Designing a nanobody against a Nonomuraea anti-sigma regulatory factor

The target is an anti-sigma regulatory factor (Ser/Thr protein kinase) from Nonomuraea, possibly a single domain of it: MPLRCAITADLSLLRSRLHAFALSSGFSGERANDLIIAINEAAANILEHGTGSGVLTARRDAHGIWVEIVEPGGTLTADHLPPSDPPASAVRGFGLWIIRRLCDVVTVDHPDGHPRLRVHMSDTT

The starting binder is a nanobody: QLQLVESGGGLVQAGGSMRLSCAASRNVSDDTMGWHRQAPGKQRELVAKILYRFTAYADSVKGRFTISRDNTKNTVYLQMNSLKVEDTAVYYCAAMSSDNTPEYWGQGTQVTVSS

Modelled complex:
């Protein structure tokens, strides 16, 4: 069953539901916690630098979990995604770099003009 | 509201070790925490940062410095080994936004490495 949640300033329900979704989808506890870390960083980007709201959807595929976040009116672009090994002194993107370290696919596109962050986390490391 | 207090600086001989501490006034386990330094006549530079279990270091300190934290004490550490005279600086603890923009600073602690 797919998951759909709002992203708001109070992330406690989102984290609880996403964690349960990951476990029920066959993730180990460690991988479920890593998914939460990735989504915390994505949500922090929206809350600190974006519009303050978004919609998260999650679904299982054969190899892991897809998570998509759409931020209506947001400014995230693919150019914000850091290189796979950025220098420590880089001005931005540590949270996005963590997402890339945890997830095997990270993309940004703009369906209907709104940024959509898409990540895939495999159920194996 | 976040207050950061550094401690542990002082004088050390080259090749020696020193550990800096940064006590935070609230839980910072979900914040990007970092150490910056400013040598005389130089711009302040990021030395190390930590978020969750993930760390990153300036090239000049990789392999010699280790950033860590103890969330039960709201404290961030910088372990500095194999110190060089070039490491002489005022070291500042900072809490940073997700874009590595420092939002809160400590008052700094002096580290002096003598030859």
């Amino acid at each position: 069953m797919p998951l759909r949640c709002a992203i708001t300033a109070d992330l406690s329900l989102l984290r609880s539901r996403l964690h349960a979704f990951a476990l029920s989808s066959g993730f180990s506890g460690e991988r479920a916690n890593d998914l939460i870390i990735a989504i915390n960083e994505a949500a922090a980007n929206i809350l600190e630098h974006g519009t303050g709201s978004g919609v998260l959807t999650a679904r299982r595929d054969a190899h892991g979990i897809w998570v998509e976040i759409v931020e209506p009116g947001g400014t995230l672009t693919a150019d914000h995604l850091p290189p796979s090994d950025p220098p420590a002194s880089a001005v931005r993107g540590f949270g996005l770099w963590i997402i890339r370290r945890l997830c095997d696919v990270v993309t940004v596109d703009h369906p209907d003009g709104h940024p959509r962050l898409r990540v895939h986390m495999s159920d194996t490391t | 509201q976040l207050q950061l207090v550094e401690s542990g600086g002082g004088l050390v001989q080259a090749g020696g070790s020193m550990r800096l501490s940064c006590a935070a006034s609230r839980n910072v386990s979900d914040d990007t925490m970092g150490w910056h330094r400013q040598a005389p006549g130089k711009q302040r530079e990021l030395v190390a940062k930590i978020l969750y279990r993930f760390t990153a270091y300036a090239d000049s300190v990789k392999g010699r410095f280790t950033i860590s934290r103890d969330n039960t004490k709201n404290t961030v550490y910088l372990q500095m080994n194999s110190l060089k005279v070039e490491d002489t600086a005022v070291y500042y603890c900072a809490a940073m936004s997700s874009d590595n923009t420092p939002e809160y600073w400590g008052q700094g602690t002096q580290v002096t490495v003598s030859s």

The target site combines acidic helix residues (Asp34, Glu41, Glu48), a hydrophobic patch (Phe94, Trp97, Ile98, Leu102) and a loop from Ala88 to Gly93. The nanobody meets it mainly through its CDR2 and CDR3 loops. Numbering is sequential along each chain.

Every structure and outcome here comes from prediction, with no affinity measured. Each variant is made from, and compared with, the working design, meaning the best so far.

Q: What follows from changing binder phenylalanine 54 to aspartate and aspartate 99 to tryptophan? Phe54, in CDR2, covers the hydrophobic patch; Asp99, in CDR3, hydrogen-bonds to target His49.

A: The variant is predicted to bind much more weakly. No reliable pose emerges. Charge on a greasy patch is plausibly costly, though the bulky tryptophan may contribute.

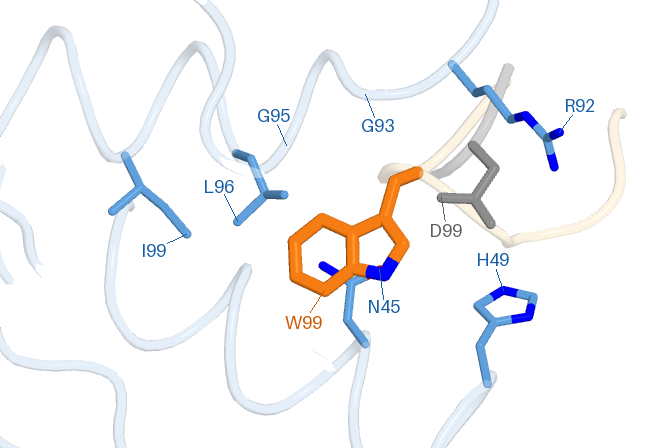
Aspartate 99 to tryptophan near target His49 and Arg92, with the old side chain gray, the new one orange and target residues blue. Only one of the repeated predictions is pictured each time, with dashes for its possible hydrogen bonds; the text follows the consensus of the predictions, so the two can differ.

Q: What about binder arginine 53 to lysine and serine 98 to glycine? Arg53 forms a salt bridge with target Asp34; Ser98 hydrogen-bonds to target Glu48 and His49.

A: Computed binding goes down. Lysine keeps the bridge, so the likelier cause is glycine, which lacks a hydroxyl and loses the hydrogen bonds.

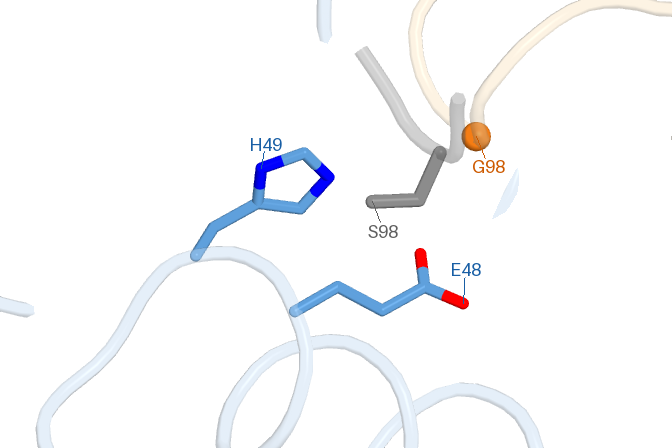
Serine 98 to glycine beside target Glu48 and His49.

Q: How do binder tyrosine 52 to phenylalanine and aspartate 99 to asparagine fare? Tyr52 touches target Ile37 and bonds to Glu41; Asp99 contacts target His49 and Arg92.

A: They are predicted to destabilize the complex. Phenylalanine retains only target Ile37, and asparagine just grazes target Glu48. Both conservative replacements lose hydrogen bonds, which probably explains the decline.

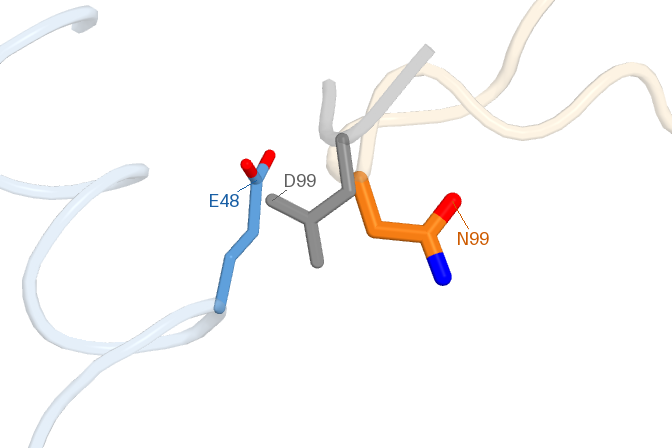
Aspartate 99 to asparagine near target Glu48, with the old binder overlaid on the new pose.

Q: What comes of binder aspartate 30 to phenylalanine and serine 97 to arginine? Asp30, in CDR1, has no lasting contact; Ser97 skims target Glu48 and His49.

A: Computed binding goes up, and this becomes the working design. Phenylalanine lies against target Arg15, Ile36 and Ile37, and arginine against Glu48. The pose shifts, with binder Tyr52 bonding to target Asp34 instead of Glu41. Covering the isoleucines plausibly helps, though neither replacement is tested alone.

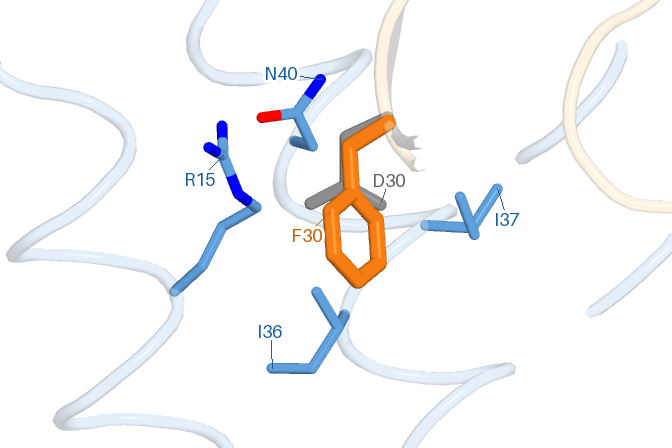
Aspartate 30 to phenylalanine near target Arg15, Ile36 and Ile37, with the old binder overlaid on the new pose.

Q: And binder lysine 49 to aspartate with tyrosine 57 to isoleucine, both in CDR2? Lys49 bonds to the backbone of target Ser89 and Arg92; Tyr57 brushes target Ala90.

A: This variant is predicted to bind more weakly. Aspartate touches only target Phe94, and isoleucine stays peripheral. A likely cost is that aspartate cannot donate hydrogen bonds to backbone carbonyls.

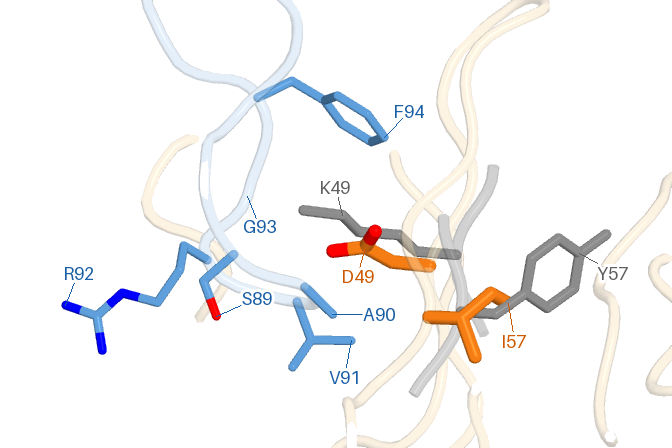
Lysine 49 to aspartate and tyrosine 57 to isoleucine along target Ser89 to Phe94.

Q: What happens with binder lysine 49 to leucine and serine 98 to threonine? Lys49 holds the target loop's backbone; Ser98 bonds to target Glu48.

A: Computed binding is about unchanged, and the working design stays. Leucine trades hydrogen bonds for contact with target Val91, still touching Phe94. Threonine keeps target Glu48 and adds a bond to Asn45. Gains and losses may cancel.

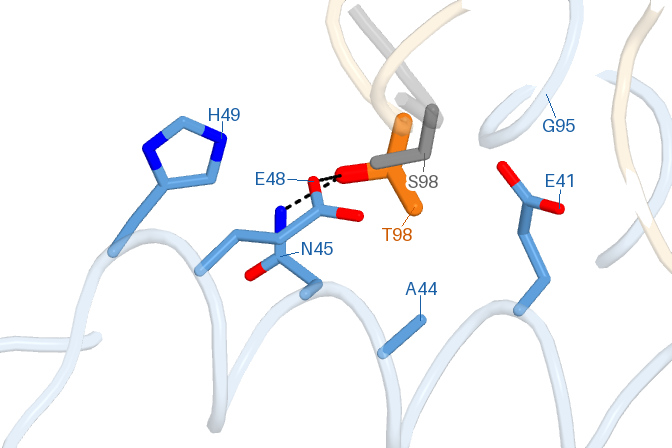
Serine 98 to threonine among target Glu41, Ala44, Asn45 and Glu48.

Q: What of binder arginine 53 to tyrosine and asparagine 100 to histidine? Arg53 pairs with target Asp34; Asn100, in CDR3, bonds to the backbone of target Ala90 and Val91.

A: The pair is predicted to destabilize the complex. Tyrosine still bonds to target Asp34 but carries no charge, while histidine rests on target Val91 and Arg92 without the backbone bonds. Binder Phe30 also leaves the target isoleucines. Any of these losses could matter.

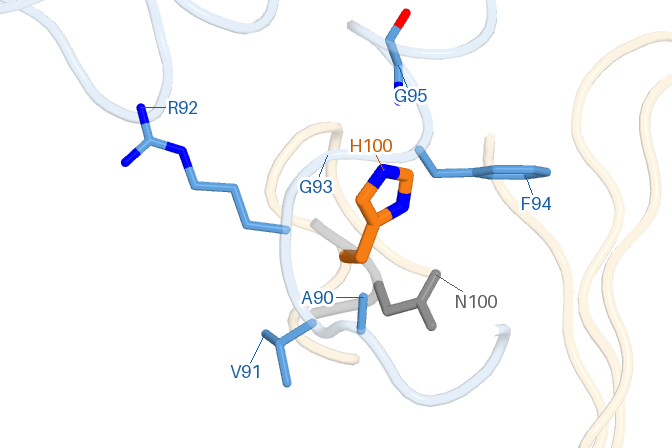
Asparagine 100 to histidine beside target Ala90, Val91 and Arg92.

Q: How about binder phenylalanine 30 to asparagine and leucine 51 to isoleucine? Phe30 covers target Arg15, Ile36 and Ile37; Leu51, in CDR2, meets target Ile37, Glu41, Phe94 and Ile98.

A: Computed binding drops. The pose shifts, asparagine finds no steady partner, and isoleucine keeps only target Phe94. Reduced hydrophobic contact is the probable reason.

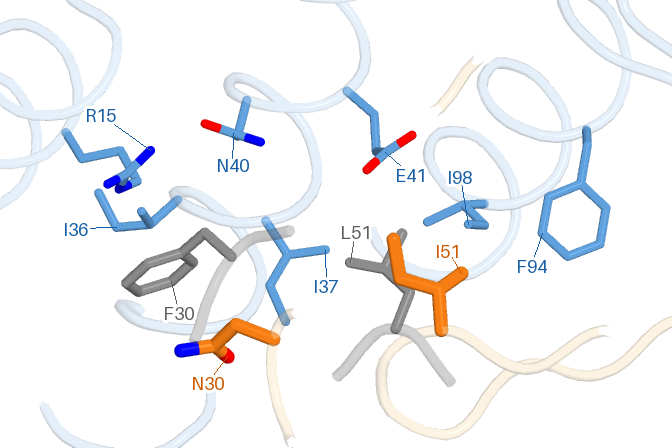
Phenylalanine 30 to asparagine and leucine 51 to isoleucine with target Arg15, Ile37 and Phe94.

Q: What do binder methionine 96 to glycine and arginine 97 to proline do? In CDR3, Met96 makes no stable contact, and Arg97 leans on target Glu48.

A: They are predicted to stabilize the complex, and both enter the working design. Proline meets target Ala44. Binder Ser98 switches from target Glu48 to Glu41, and binder Asp99 gains bonds to the target backbone around Gly93 and Phe94. Flexible glycine beside rigid proline may reshape CDR3, placing its neighbors better.

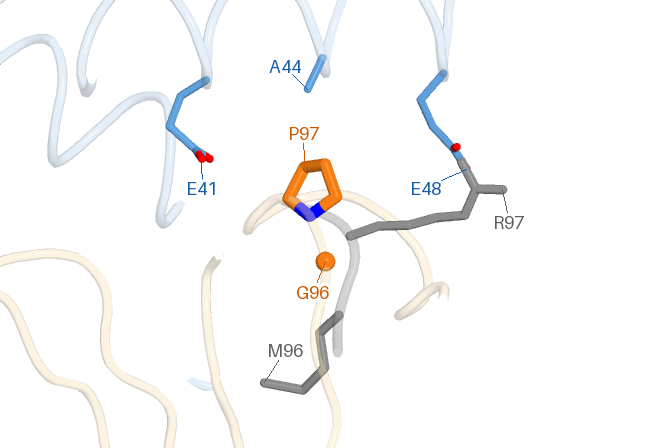
Methionine 96 to glycine and arginine 97 to proline near target Glu41, Ala44 and Glu48.

Q: What follows from binder threonine 32 to tyrosine and aspartate 99 to arginine? Thr32, in CDR1, grazes target Glu41 and Phe94; Asp99 bonds to the target backbone from Gly93 to Leu96.

A: Computed binding goes down sharply. Tyrosine bonds to target Glu41, and arginine turns to target Asn45 and His49. The abandoned backbone probably presents amide hydrogens, which suit a small carboxylate better than a long cation.

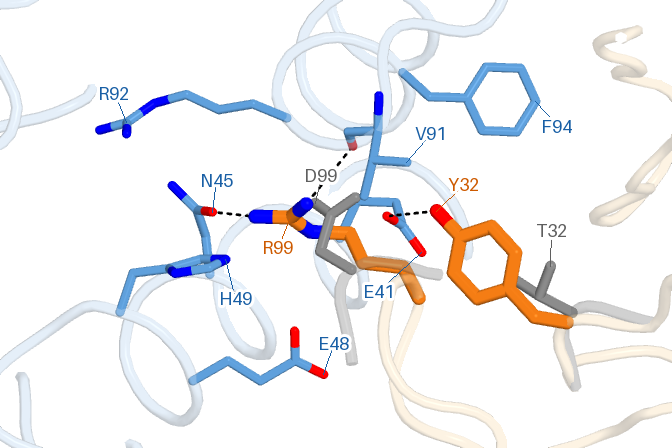
Threonine 32 to tyrosine and aspartate 99 to arginine near target Glu41, Asn45 and His49, with the old binder overlaid on the new pose.

Q: And binder phenylalanine 30 to tyrosine with asparagine 100 to tyrosine? Phe30 sits on target Arg15, Ile36 and Ile37; Asn100 now bonds to the backbone of target Ala44 and touches Glu48.

A: Predicted binding stays about level, and neither is kept. Binder Tyr30 preserves the ring's contacts, while binder Tyr100 moves to target Val91. Either ring seems acceptable at position 30.

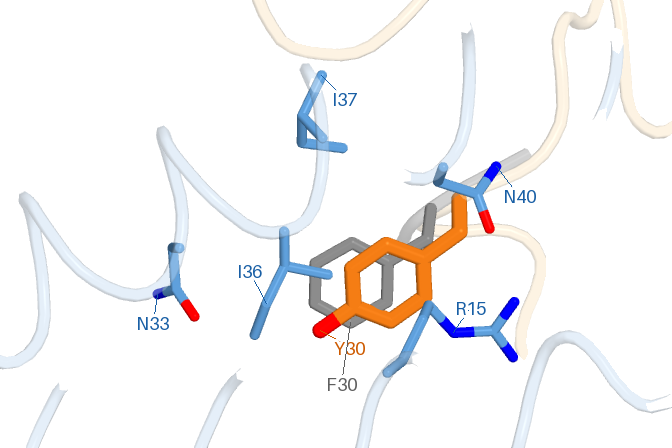
Phenylalanine 30 to tyrosine beside target Arg15, Ile36, Ile37 and Asn40.

Q: How do binder serine 98 to lysine and aspartate 99 to phenylalanine fare? Ser98 bonds to target Glu41, and Asp99 to the target backbone from Gly93 onward.

A: The variant is predicted to bind more weakly. Lysine lies against target Glu48 without a salt bridge; phenylalanine touches target Gly95. These larger side chains apparently fail to repay the lost hydrogen bonds.

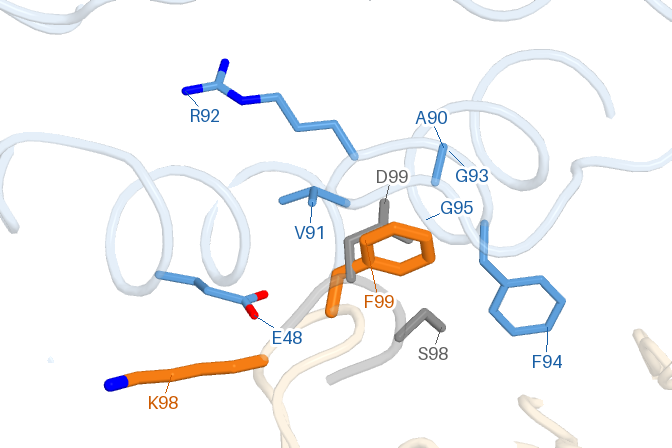
Serine 98 to lysine and aspartate 99 to phenylalanine near target Glu48 and Gly95.

Q: What about binder leucine 51 to isoleucine and serine 98 to tryptophan? Leu51 touches target Ile37, Glu41 and Ile98; Ser98 bonds to target Glu41.

A: They are predicted to destabilize the complex greatly. Isoleucine exchanges target Ile37 for Phe94, and tryptophan reaches target Ala44, Leu47 and Glu48. Binder Asp99 loses bonds to the target backbone, suggesting that the large ring displaces CDR3.

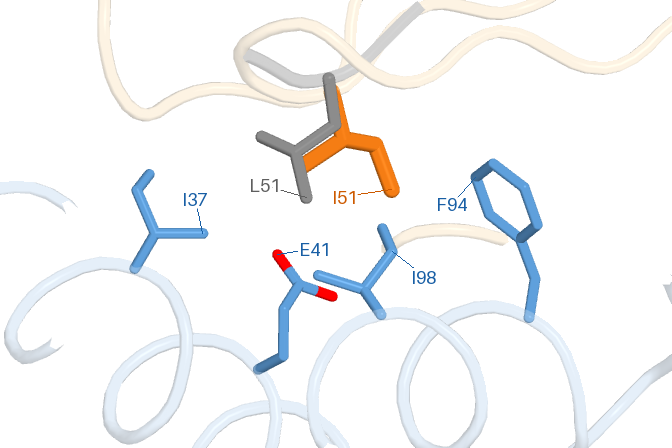
Leucine 51 to isoleucine among target Ile37, Glu41, Phe94 and Ile98.

Q: What happens with binder leucine 51 to valine and asparagine 100 to serine? Leu51 spans target Ile37, Glu41 and Ile98; Asn100 contacts target Ala44 and Glu48.

A: Computed binding goes down. Valine touches target Phe94 and Ile98, while serine only skims target His49 and Val91. Valine may be too short to reach target Ile37, though serine also gives up a hydrogen bond.

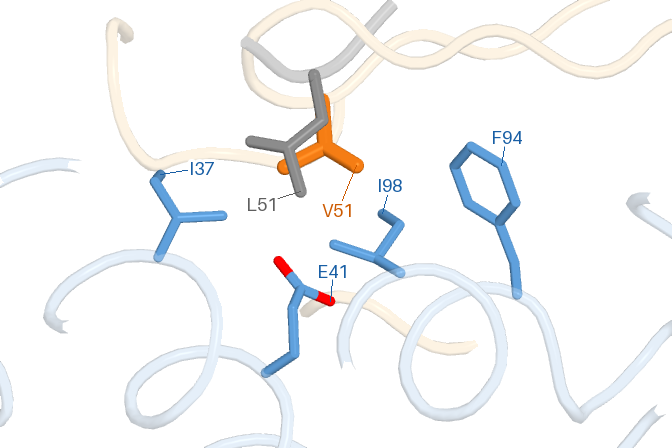
Leucine 51 to valine among target Ile37, Glu41, Phe94 and Ile98.

Q: What comes of binder asparagine 100 to glycine and glutamate 103 to histidine? Asn100 contacts target Ala44 and Glu48; Glu103, also in CDR3, has no regular partner.

A: The variant is predicted to bind more tightly and becomes the working design. Histidine hydrogen-bonds to target Glu48, glycine brushes target His49, and binder Leu46 and Lys49 gain contact with target Ala90. Removing negative charge near an acidic helix may help, as may glycine's flexibility.

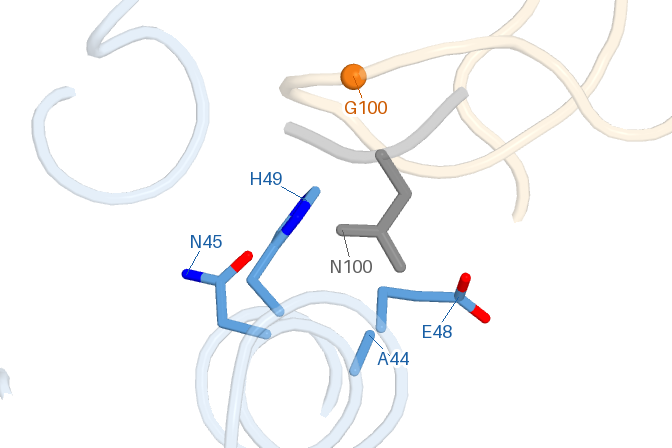
Asparagine 100 to glycine near target Ala44, Glu48 and His49.

Q: What of binder tyrosine 52 to arginine and glycine 100 to asparagine? Tyr52 bonds to target Asp34 and lies against Asn33, Ile37 and Leu102; Gly100 scarcely meets target His49.

A: Computed binding falls steeply. Arginine forms salt bridges with target Glu30 and Asp34, and asparagine bonds to target His49. These gains seem not to offset losing the ring's packing and the bond from binder Ser98 to target Glu41.

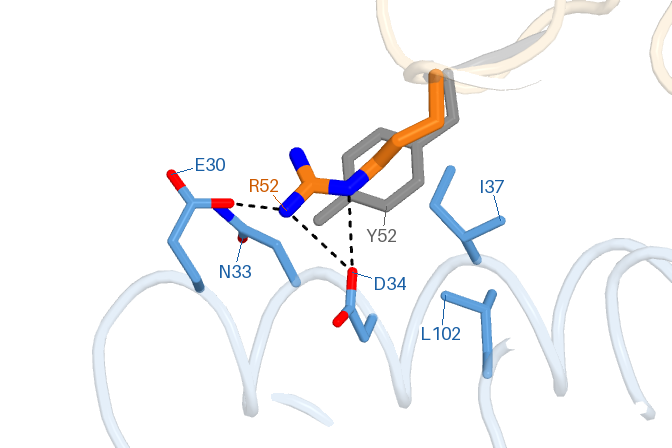
Tyrosine 52 to arginine among target Glu30, Asp34, Ile37 and Leu102.

Q: And binder lysine 49 to leucine with glycine 100 to asparagine? Lys49 bonds to the backbone of target Ala90 and touches Phe94; Gly100 grazes target His49.

A: This variant is predicted to bind more weakly. Leucine keeps only target Phe94, and asparagine meets target Glu48. Binder Leu46 and Ala56 lose target Ala90, so a looser hold on that loop is a plausible cause, though losing glycine may also count.

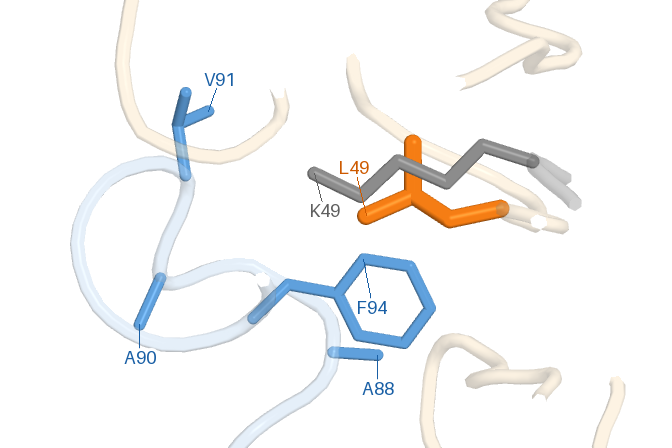
Lysine 49 to leucine beside target Ala90, Val91 and Phe94.

The best design overall is predicted to bind far more tightly than the start. It carries aspartate 30 to phenylalanine, methionine 96 to glycine, serine 97 to proline, asparagine 100 to glycine and glutamate 103 to histidine.

Its sequence is: QLQLVESGGGLVQAGGSMRLSCAASRNVSFDTMGWHRQAPGKQRELVAKILYRFTAYADSVKGRFTISRDNTKNTVYLQMNSLKVEDTAVYYCAAGPSDGTPHYWGQGTQVTVSS

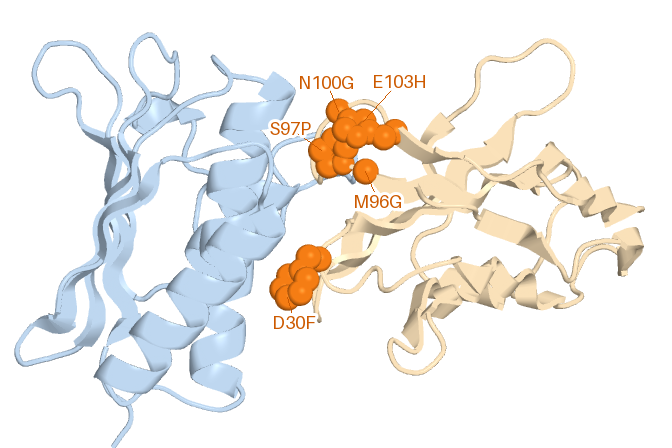
The final complex, with the target pale blue, the binder pale orange and side chains that differ from the start as orange spheres.

Because replacements come in pairs, the preference at each position is an inference. In CDR1 and CDR2, the predictions favor an aromatic ring at binder position 30 over target Ile36 and Ile37, with binder Leu51, Tyr52 and Phe54 covering the adjoining hydrophobic surface. They also favor a positive charge at position 53 facing target Asp34, and probably lysine at 49 to bond to the target loop.

In CDR3, they favor Gly96 with Pro97, a small hydroxyl side chain at 98, Asp99 against the target backbone at Gly93 to Gly95, and binder Gly100 together with His103, which reaches target Glu48. They argue against charge on the hydrophobic patch, beta-branched residues at binder position 51, bulk at 98 or 99, and trading the tyrosine at 52 for extra salt bridges.